# Nanobody design against hemerythrin from Terrisporobacter

Target, hemerythrin from Terrisporobacter: MSGIELLMTEHKYVSRMLVVMRNACLNFMDNKKIDYDDFTKMIDFVKNFADNHHHKKEEIFLFNKMVEHLGETGKNVITHGMLVEHDLGRNYMRNLEEALNKYKNGDNEAGLDIIANAISYATLLENHIHKEDNVIFNFANRSLKEDVLQVIDKECFEYEEKNSSIREENIGILNFLEEKYI

Starting nanobody, numbered sequentially along the chain: QVQLVESGGGLVQPGGSLRLSCAASGFTFSSYGMGWFRQDPGKEREFVAALYFRYNVAAYADSVKGRFTISRDNAKNTLYLQMNNPKPEDTAVYYCARIKGYGYKVKVEDYGYWGQGTQVTVSS

The predicted pose of the binder on its target:
């Protein structure tokens, strides 16, 4: 399994959490009730797994090589596309946290912002993952030299070995939330 | 009204393959979670697979994971179950189902619309 294939496998865990987030928003719309611990767990999964584990490997090990080796095309795809979308996702999570706090403290209109930011994140990531899996990663595989790809593979798997507890803990959070919301 | 009609059941040998189809009508097919369940005589229906209309997400019972694949064709309003490498314990009546409400669900009690079922028999 290549480093890029590892990243694609991780997209499947992220996609499952997007379903959980959407179901949690549907429950909130129907019942006017929020389990704040559950939303905190969703945000923790996004920050710790999707961002600080998965996107970190993409940015440091794959995207940096694409910018270095694939000319203006690689630079534009990464700097004006993929990295912008990663930052938008981070912004949606910050806004979601703020909205949850406001709602908890009695700001009823913040309930709209909870739904808006959670669903905006889910929609952004759905489209982002599709582009990575079907266009960006194929471009990398086709265009990077084999020795560069082998370095990416080594770096991704070394990172995964050193940080396997993060993956296991966050898959546990995902499984817990799926039992409740799915 | 909602109608679900399964087809494609029959006798299959272990290690072979079989594809079940579920023709759906009476609702906007692409807007609802769908699933496959199965039932042995005298037992309750058990979850086999579910497919959500967004995020390219499917769920499978542990007993079929890696062997069965759920899919759909929105143009034909048809849900599929591809059964590869079936085992004798997969022998059952297979039901196509649609959720009662909204979202993505894997539990029997969340499904409210059912087909009449199609028999799958895996020879021992």
């Amino acid at each position: 399994m290549s480093g890029i294939e590892l990243l694609m496998t991780e997209h499947k865990y992220v996609s499952r959490m997007l379903v959980v987030m959407r179901n949690a928003c549907l429950n909130f719309m129907d019942n006017k009730k929020i389990d704040y611990d559950d939303f905190t767990k969703m945000i923790d999964f996004v920050k710790n797994f999707a961002d600080n584990h998965h996107h970190k490997k993409e940015e440091i090990f794959l995207f940096n090589k694409m910018v270095e080796h694939l000319g203006e095309t690689g630079k534009n795809v990464i700097t004006h596309g993929m990295l912008v979308e990663h930052d938008l996702g981070r912004n949606y999570m910050r806004n979601l946290e703020e909205a949850l706090n406001k709602y908890k403290n009695g700001d009823n209109e913040a309930g709209l912002d909870i739904i808006a930011n959670a669903i905006s994140y889910a929609t952004l990531l759905e489209n982002h993952i599709h582009k990575e899996d079907n266009v960006i990663f194929n471009f990398a595989n086709r265009s990077l030299k084999e020795d560069v790809l082998q370095v990416i593979d080594k770096e991704c798997f070394e990172y995964e070995e050193k940080n396997s507890s993060i993956r296991e803990e966050n898959i546990g959070i995902l499984n817990f939330l799926e039992e409740k919301y799915i | 009204q909602v109608q679900l009609v399964e087809s494609g059941g029959g006798l299959v040998q272990p290690g072979g393959s079989l594809r079940l189809s579920c023709a759906a009508s009476g609702f906007t097919f692409s807007s609802y979670g769908m699933g496959w369940f199965r039932q042995d005589p005298g037992k309750e229906r058990e979850f086999v697979a579910a497919l959500y209309f967004r995020y390219n997400v499917a769920a499978y019972a542990d007993s079929v994971k890696g062997r069965f694949t759920i899919s759909r064709d929105n143009a034909k309003n048809t849900l599929y179950l591809q059964m590869n490498n079936p085992k004798p314990e997969d022998t059952a009546v297979y039901y196509c189902a649609r959720i009662k409400g909204y979202g993505y669900k894997v539990k029997v009690e969340d499904y409210g619309y059912w087909g009449q079922g199609t028999q799958v028999t895996v020879s021992s």

Everything below, from the structures to how each design fares, comes out of computation; nothing here has been measured at the bench.

## CDR2, position 54

The first step is a single mutation, Arg54 to Tyr. Arg54 sits in CDR2, where it forms a salt bridge with the target's Glu126. It also lies against the target's Arg22, a neighbor of the same charge.

The variant ranks lower than the starting nanobody, which stays the working design. Tyr54 has no reliably modelled position at the interface. A likely reason is that tyrosine, being neutral, cannot replace the salt bridge to Glu126, and that this matters more than relief from the like charge of Arg22.

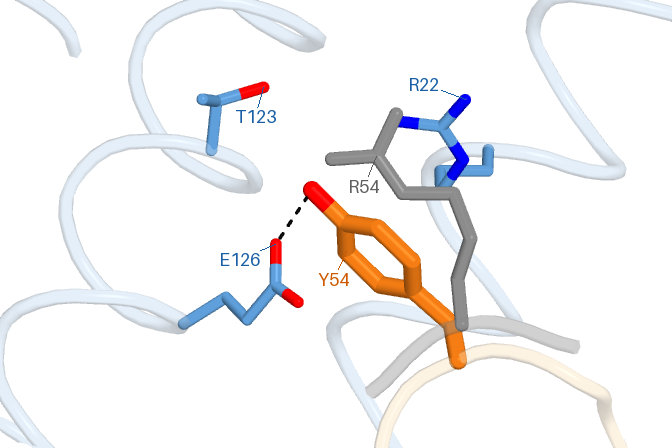
Arg54 to Tyr, with the old side chain in gray, the new one in orange and the target's Arg22, Thr123 and Glu126 in blue. Each close-up shows one of several predicted models, with close polar atoms joined by dashes; the text counts only contacts that most of the models share.

## CDR3, position 103

The next step is Gly103 to Lys, in CDR3. Glycine has no side chain, and here it makes only slight contact with the target's Asn23 and Leu26.

The predicted gain is large, and Lys103 is carried forward in the working design. The lysine lies against Asn23 and Leu26, hydrogen-bonds to the target's Asn27 and forms a salt bridge with its Asp30. In CDR2, Arg54 no longer packs against Arg22, and Tyr55 gives up a hydrogen bond to the same residue. The new contacts probably outweigh these losses: a long, positively charged side chain now meets an acidic residue where there was almost no contact before.

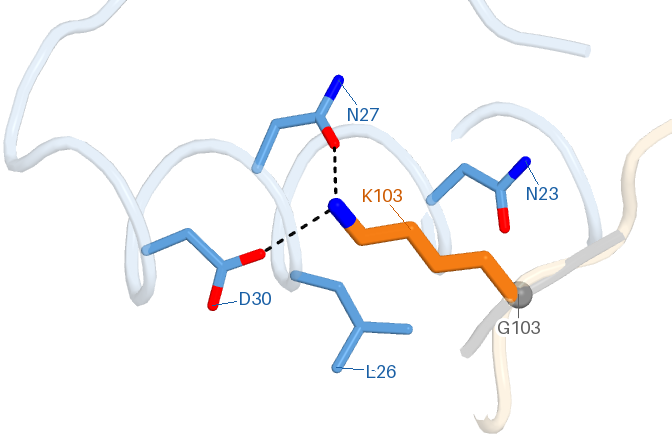
Gly103 to Lys, shown with the target's Asn23, Leu26, Asn27 and Asp30.

## CDR2, positions 55 and 54

This step tries Tyr55 to Glu. Tyr55, in CDR2, touches more of the target than any of its neighbors in the loop: its side chain lies against Leu18, Val19, Arg22, Ala122 and Glu126, and its backbone hydrogen-bonds to Glu126.

The variant is predicted to bind much more weakly, so Tyr55 stays. The model gives Glu55 no dependable position against the target. Glutamate is smaller than tyrosine, lacks its ring and brings a negative charge close to the target's own Glu126, which probably makes it a poor substitute.

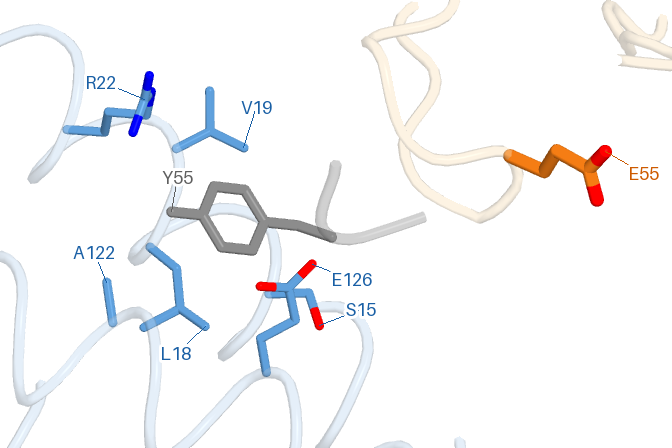
Tyr55 to Glu, laid onto the earlier design's pose, with the target's Ser15, Leu18, Val19, Arg22, Ala122 and Glu126.

The same position is tested again with Tyr55 to Leu, which replaces the same broad set of contacts with a side chain that is greasy but has no ring.

Predicted affinity again falls sharply, and the working design does not change. Leu55 keeps only its contact with Glu126; the rest of the tyrosine's packing is gone, along with the backbone hydrogen bond. Hydrophobic character alone does not seem to be enough here, perhaps because leucine is too small to cover the same surface.

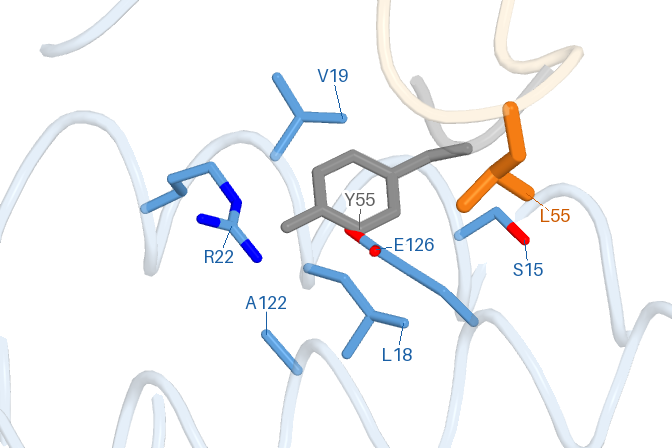
Tyr55 to Leu, with the target's Ser15, Leu18, Val19, Arg22, Ala122 and Glu126.

Two CDR2 mutations come together in the following step: Arg54 to His and Tyr55 to Asn. In the working design, Arg54 holds its salt bridge with Glu126 while sitting near Arg22, and Tyr55 makes the wide contact already described.

The pair ranks far lower and is dropped. Neither new side chain settles into a trustworthy position on the target. The step cannot say how much each mutation contributes, though the loss of the large tyrosine ring probably accounts for part of it, since the two single changes at position 55 also do badly.

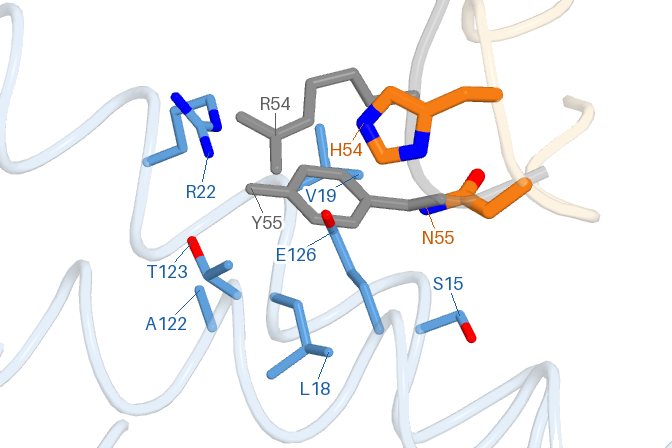
Arg54 to His and Tyr55 to Asn, with the target's Ser15, Leu18, Val19, Arg22, Ala122, Thr123 and Glu126.

## CDR3, positions 102 to 104

The work returns to CDR3 with Tyr102 to Ser and Lys103 to Gln. Tyr102 makes only light contact with the target's Leu26. Lys103 makes the contacts with Asn23, Leu26, Asn27 and Asp30 that it gained earlier.

This double variant is predicted to bind far worse, and both original residues remain. Neither Ser102 nor Gln103 is placed with any confidence. Glutamine is polar but uncharged, so it cannot form a salt bridge with Asp30, which may explain part of the drop; the share due to Ser102 is unknown.

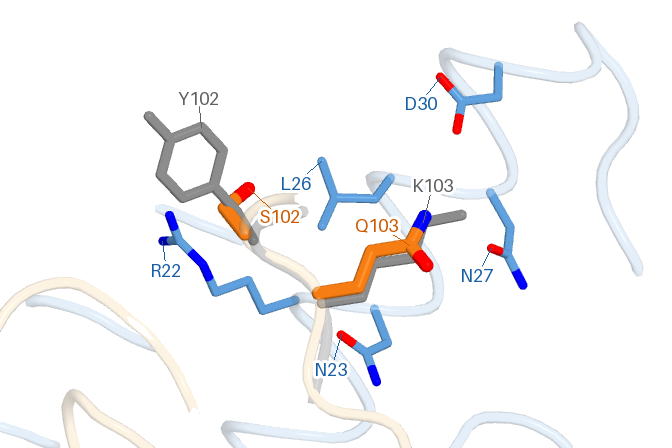
Tyr102 to Ser and Lys103 to Gln, with the target's Arg22, Asn23, Leu26, Asn27 and Asp30.

One residue along, the mutation is Tyr104 to Phe. The tyrosine's side chain packs against the target's Val19 and Ile182, and its backbone hydrogen-bonds to Asn23.

The variant ranks higher, and Phe104 joins Lys103 in the working design. The listed contacts are the same before and after, so they do not explain the gain. One possibility is that the tyrosine's hydroxyl, which has no recorded hydrogen bond to the target, is better left out beside two greasy residues.

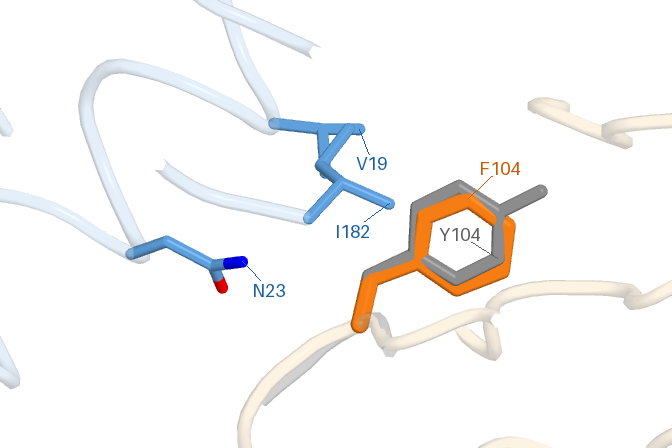
Tyr104 to Phe, with the target's Val19, Asn23 and Ile182.

## Both loops, positions 52, 106, 55 and 57

This step changes one residue in each loop: Tyr52 to Asp in CDR2 and Val106 to Trp in CDR3. Tyr52 packs against the target's Val19 and Arg22 and hydrogen-bonds to Arg22. Val106 rests on Ile182.

Together they give a predicted loss, and the working design stands. Trp106 keeps Ile182 and adds contact with the target's Glu178, but Asp52 retains only a faint touch on Val19. Arg54 also loses its salt bridge with Glu126, and Tyr55 its backbone hydrogen bond there. The small, charged aspartate is a plausible weak point, but the two mutations are not separated.

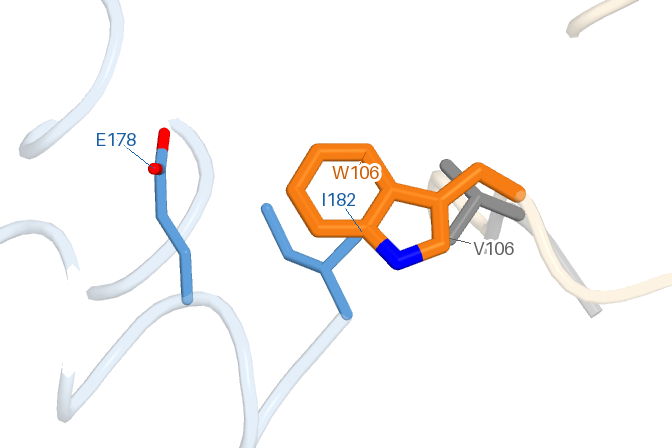
Val106 to Trp, with the target's Glu178 and Ile182.

Next come Tyr55 to Phe and Val57 to Leu, both in CDR2. Tyr55 has its broad contacts and backbone hydrogen bond, while Val57 packs against the target's Ser15, Arg16 and Val19.

The pair is predicted to bind much more weakly, and neither mutation is kept. Phe55 touches Ser15, Val19 and Glu126 but loses Leu18, Arg22, Ala122 and the backbone hydrogen bond. Leu57 keeps Arg16 and Val19 but not Ser15, and Tyr52 loses its contacts with Arg22. Phenylalanine still has a ring, so a ring by itself may not be enough at position 55, but the change at 57 clouds that reading.

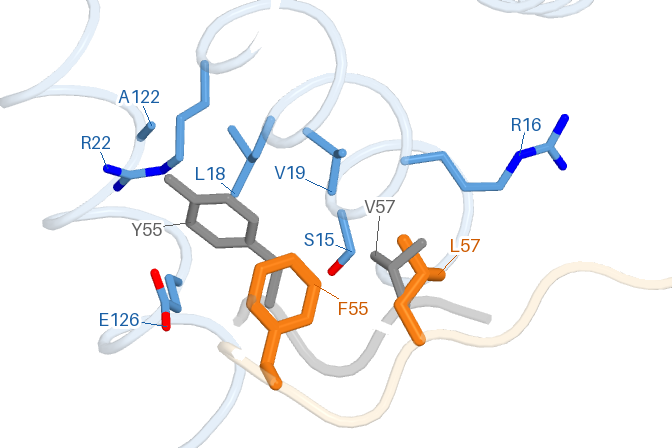
Tyr55 to Phe and Val57 to Leu, with the target's Ser15, Arg16, Leu18, Val19, Arg22, Ala122 and Glu126.

## CDR3 position 103 and CDR2 position 54

Here the mutation is Lys103 to Glu. In the working design, Lys103 packs against Asn23, Leu26 and Asn27, hydrogen-bonds to Asn27 and pairs with Asp30.

Predicted affinity drops steeply, and the lysine stays. Glu103 still lies against Asn23 and Leu26, but it now places a negative charge near the negative Asp30. Repulsion in place of attraction is the likely reason.

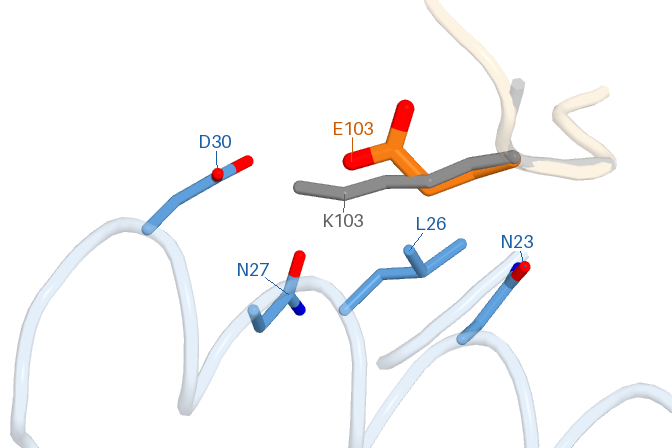
Lys103 to Glu, with the target's Asn23, Leu26, Asn27 and Asp30.

A companion step, Lys103 to Leu, gives up the same lysine contacts for an uncharged, greasy side chain.

It too ranks far below the working design, which is retained. Leu103 keeps the packing on Asn23 and Leu26 but has neither the hydrogen bond to Asn27 nor the salt bridge to Asp30. This suggests that the lysine's polar contacts, and not its packing alone, make it valuable.

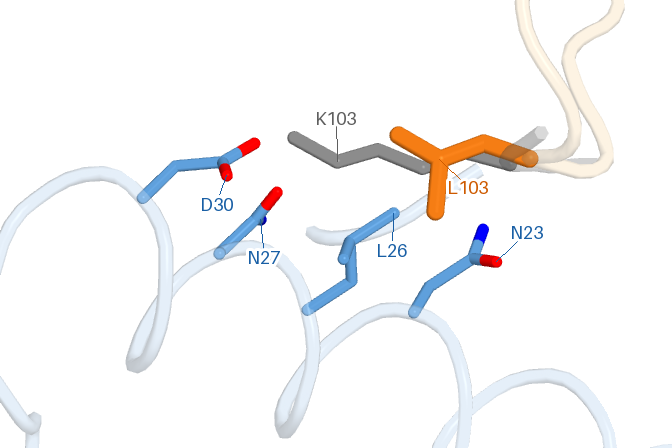
Lys103 to Leu, with the target's Asn23, Leu26, Asn27 and Asp30.

The next step joins the two loops, with Arg54 to Asp and Lys103 to Tyr. Each original residue holds a salt bridge, Arg54 with Glu126 and Lys103 with Asp30.

The double variant is predicted to bind far worse and goes no further. Neither Asp54 nor Tyr103 has a well-defined place at the interface. Both positive charges facing acidic target residues are gone, which probably hurts, though the two effects cannot be told apart.

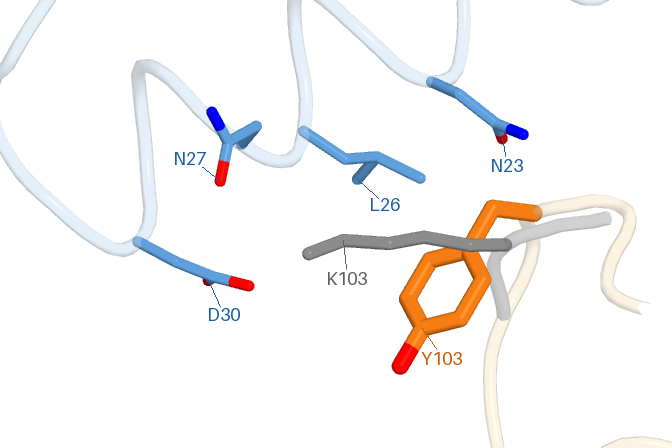
Lys103 to Tyr, with the target's Asn23, Leu26, Asn27 and Asp30.

Position 54 is then changed alone, Arg54 to Asn. The arginine has its salt bridge with Glu126 and its uneasy closeness to Arg22.

The result is a predicted loss, and Arg54 remains. Asn54 still packs against Glu126, but being neutral it cannot form the salt bridge, which is the probable cause.

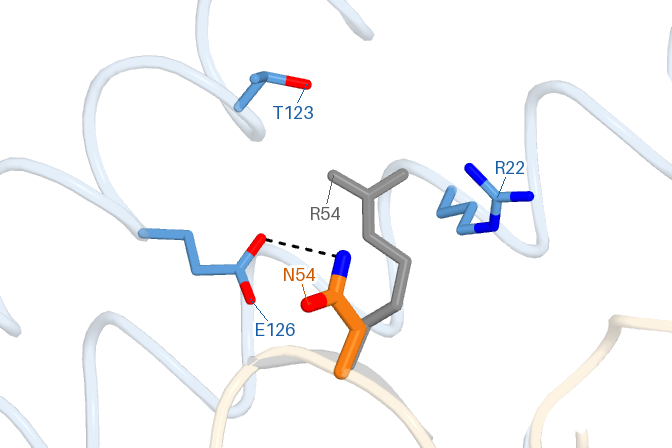
Arg54 to Asn, with the target's Arg22, Thr123 and Glu126.

## Positions 57, 102 and 33

Val57 to Ile and Tyr102 to Phe are tried together. Val57 packs against Ser15, Arg16 and Val19; Tyr102 only grazes Leu26.

The pair ranks far lower, and the working design is unchanged. Ile57 keeps all three of valine's contacts, while Phe102 has no lasting contact with the target. Elsewhere, Tyr52 loses its packing and hydrogen bond with Arg22, Tyr55 gains a hydrogen bond to Arg22, and Tyr55 no longer touches Ala122. These shifts do not clearly account for so large a drop.

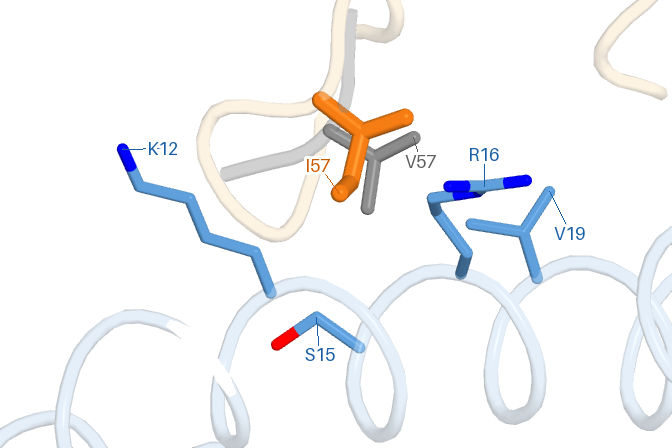
Val57 to Ile, with the target's Lys12, Ser15, Arg16 and Val19.

The following step pairs Gly33 to Ala, in CDR1, with Tyr102 to Asn, in CDR3. Gly33 has no steady contact with the target, and Tyr102 has its slight one with Leu26.

The combination is predicted to bind better, and both mutations enter the working design. Asn102 now packs against Leu26, while Ala33 still makes no steady contact. The hydrogen bond to Arg22 passes from Tyr52 to Tyr55, Tyr52 stops packing on Arg22, and the salt bridge between Arg54 and Glu126 is no longer seen. With contacts both gained and lost, the cause of the improvement stays open, as does each mutation's share.

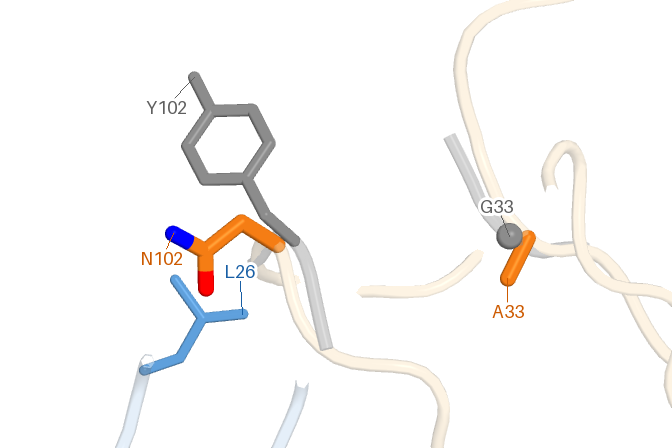
Gly33 to Ala and Tyr102 to Asn, with the target's Leu26.

## The final design

That was the last step, so the working design is now the overall best. It carries Ala33, Asn102, Lys103 and Phe104, and ranks far higher than the starting nanobody.

Final nanobody: QVQLVESGGGLVQPGGSLRLSCAASGFTFSSYAMGWFRQDPGKEREFVAALYFRYNVAAYADSVKGRFTISRDNAKNTLYLQMNNPKPEDTAVYYCARIKGNKFKVKVEDYGYWGQGTQVTVSS

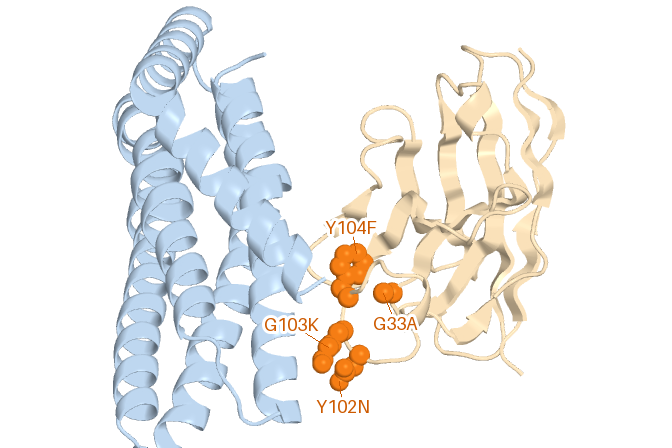
The whole final complex, with the target in pale blue, the binder in pale orange and the side chains that differ from the start as orange spheres.

## What this target wants from a binder

The predictions favor two anchors. In CDR3, position 103 wants a lysine, which is long enough to lie along Asn23 and Leu26 and positively charged to meet Asp30. Glutamate and leucine each fail there on their own, and glutamine and tyrosine fail in company with other mutations. In CDR2, position 55 wants a tyrosine, spread over Leu18, Val19, Arg22, Ala122 and Glu126. Glutamate and leucine are clearly poor there; asparagine and phenylalanine also look poor, but were only tried in pairs.

Position 54 favors arginine over tyrosine or asparagine, by a smaller margin. Its positive charge near Glu126 is the likely reason, although the final design ranks best without that salt bridge in its model. Position 104 does well with phenylalanine against Val19 and Ile182.

Other positions are less settled. Valine at 57 and tyrosine at 52 are best left alone for now, since the alternatives were tested only in losing pairs. Asparagine at 102 and alanine at 33 come as a package whose parts have not been separated. Above all, the predictions advise against negative charge facing Asp30 or Glu126, and against trimming the large side chain at position 55.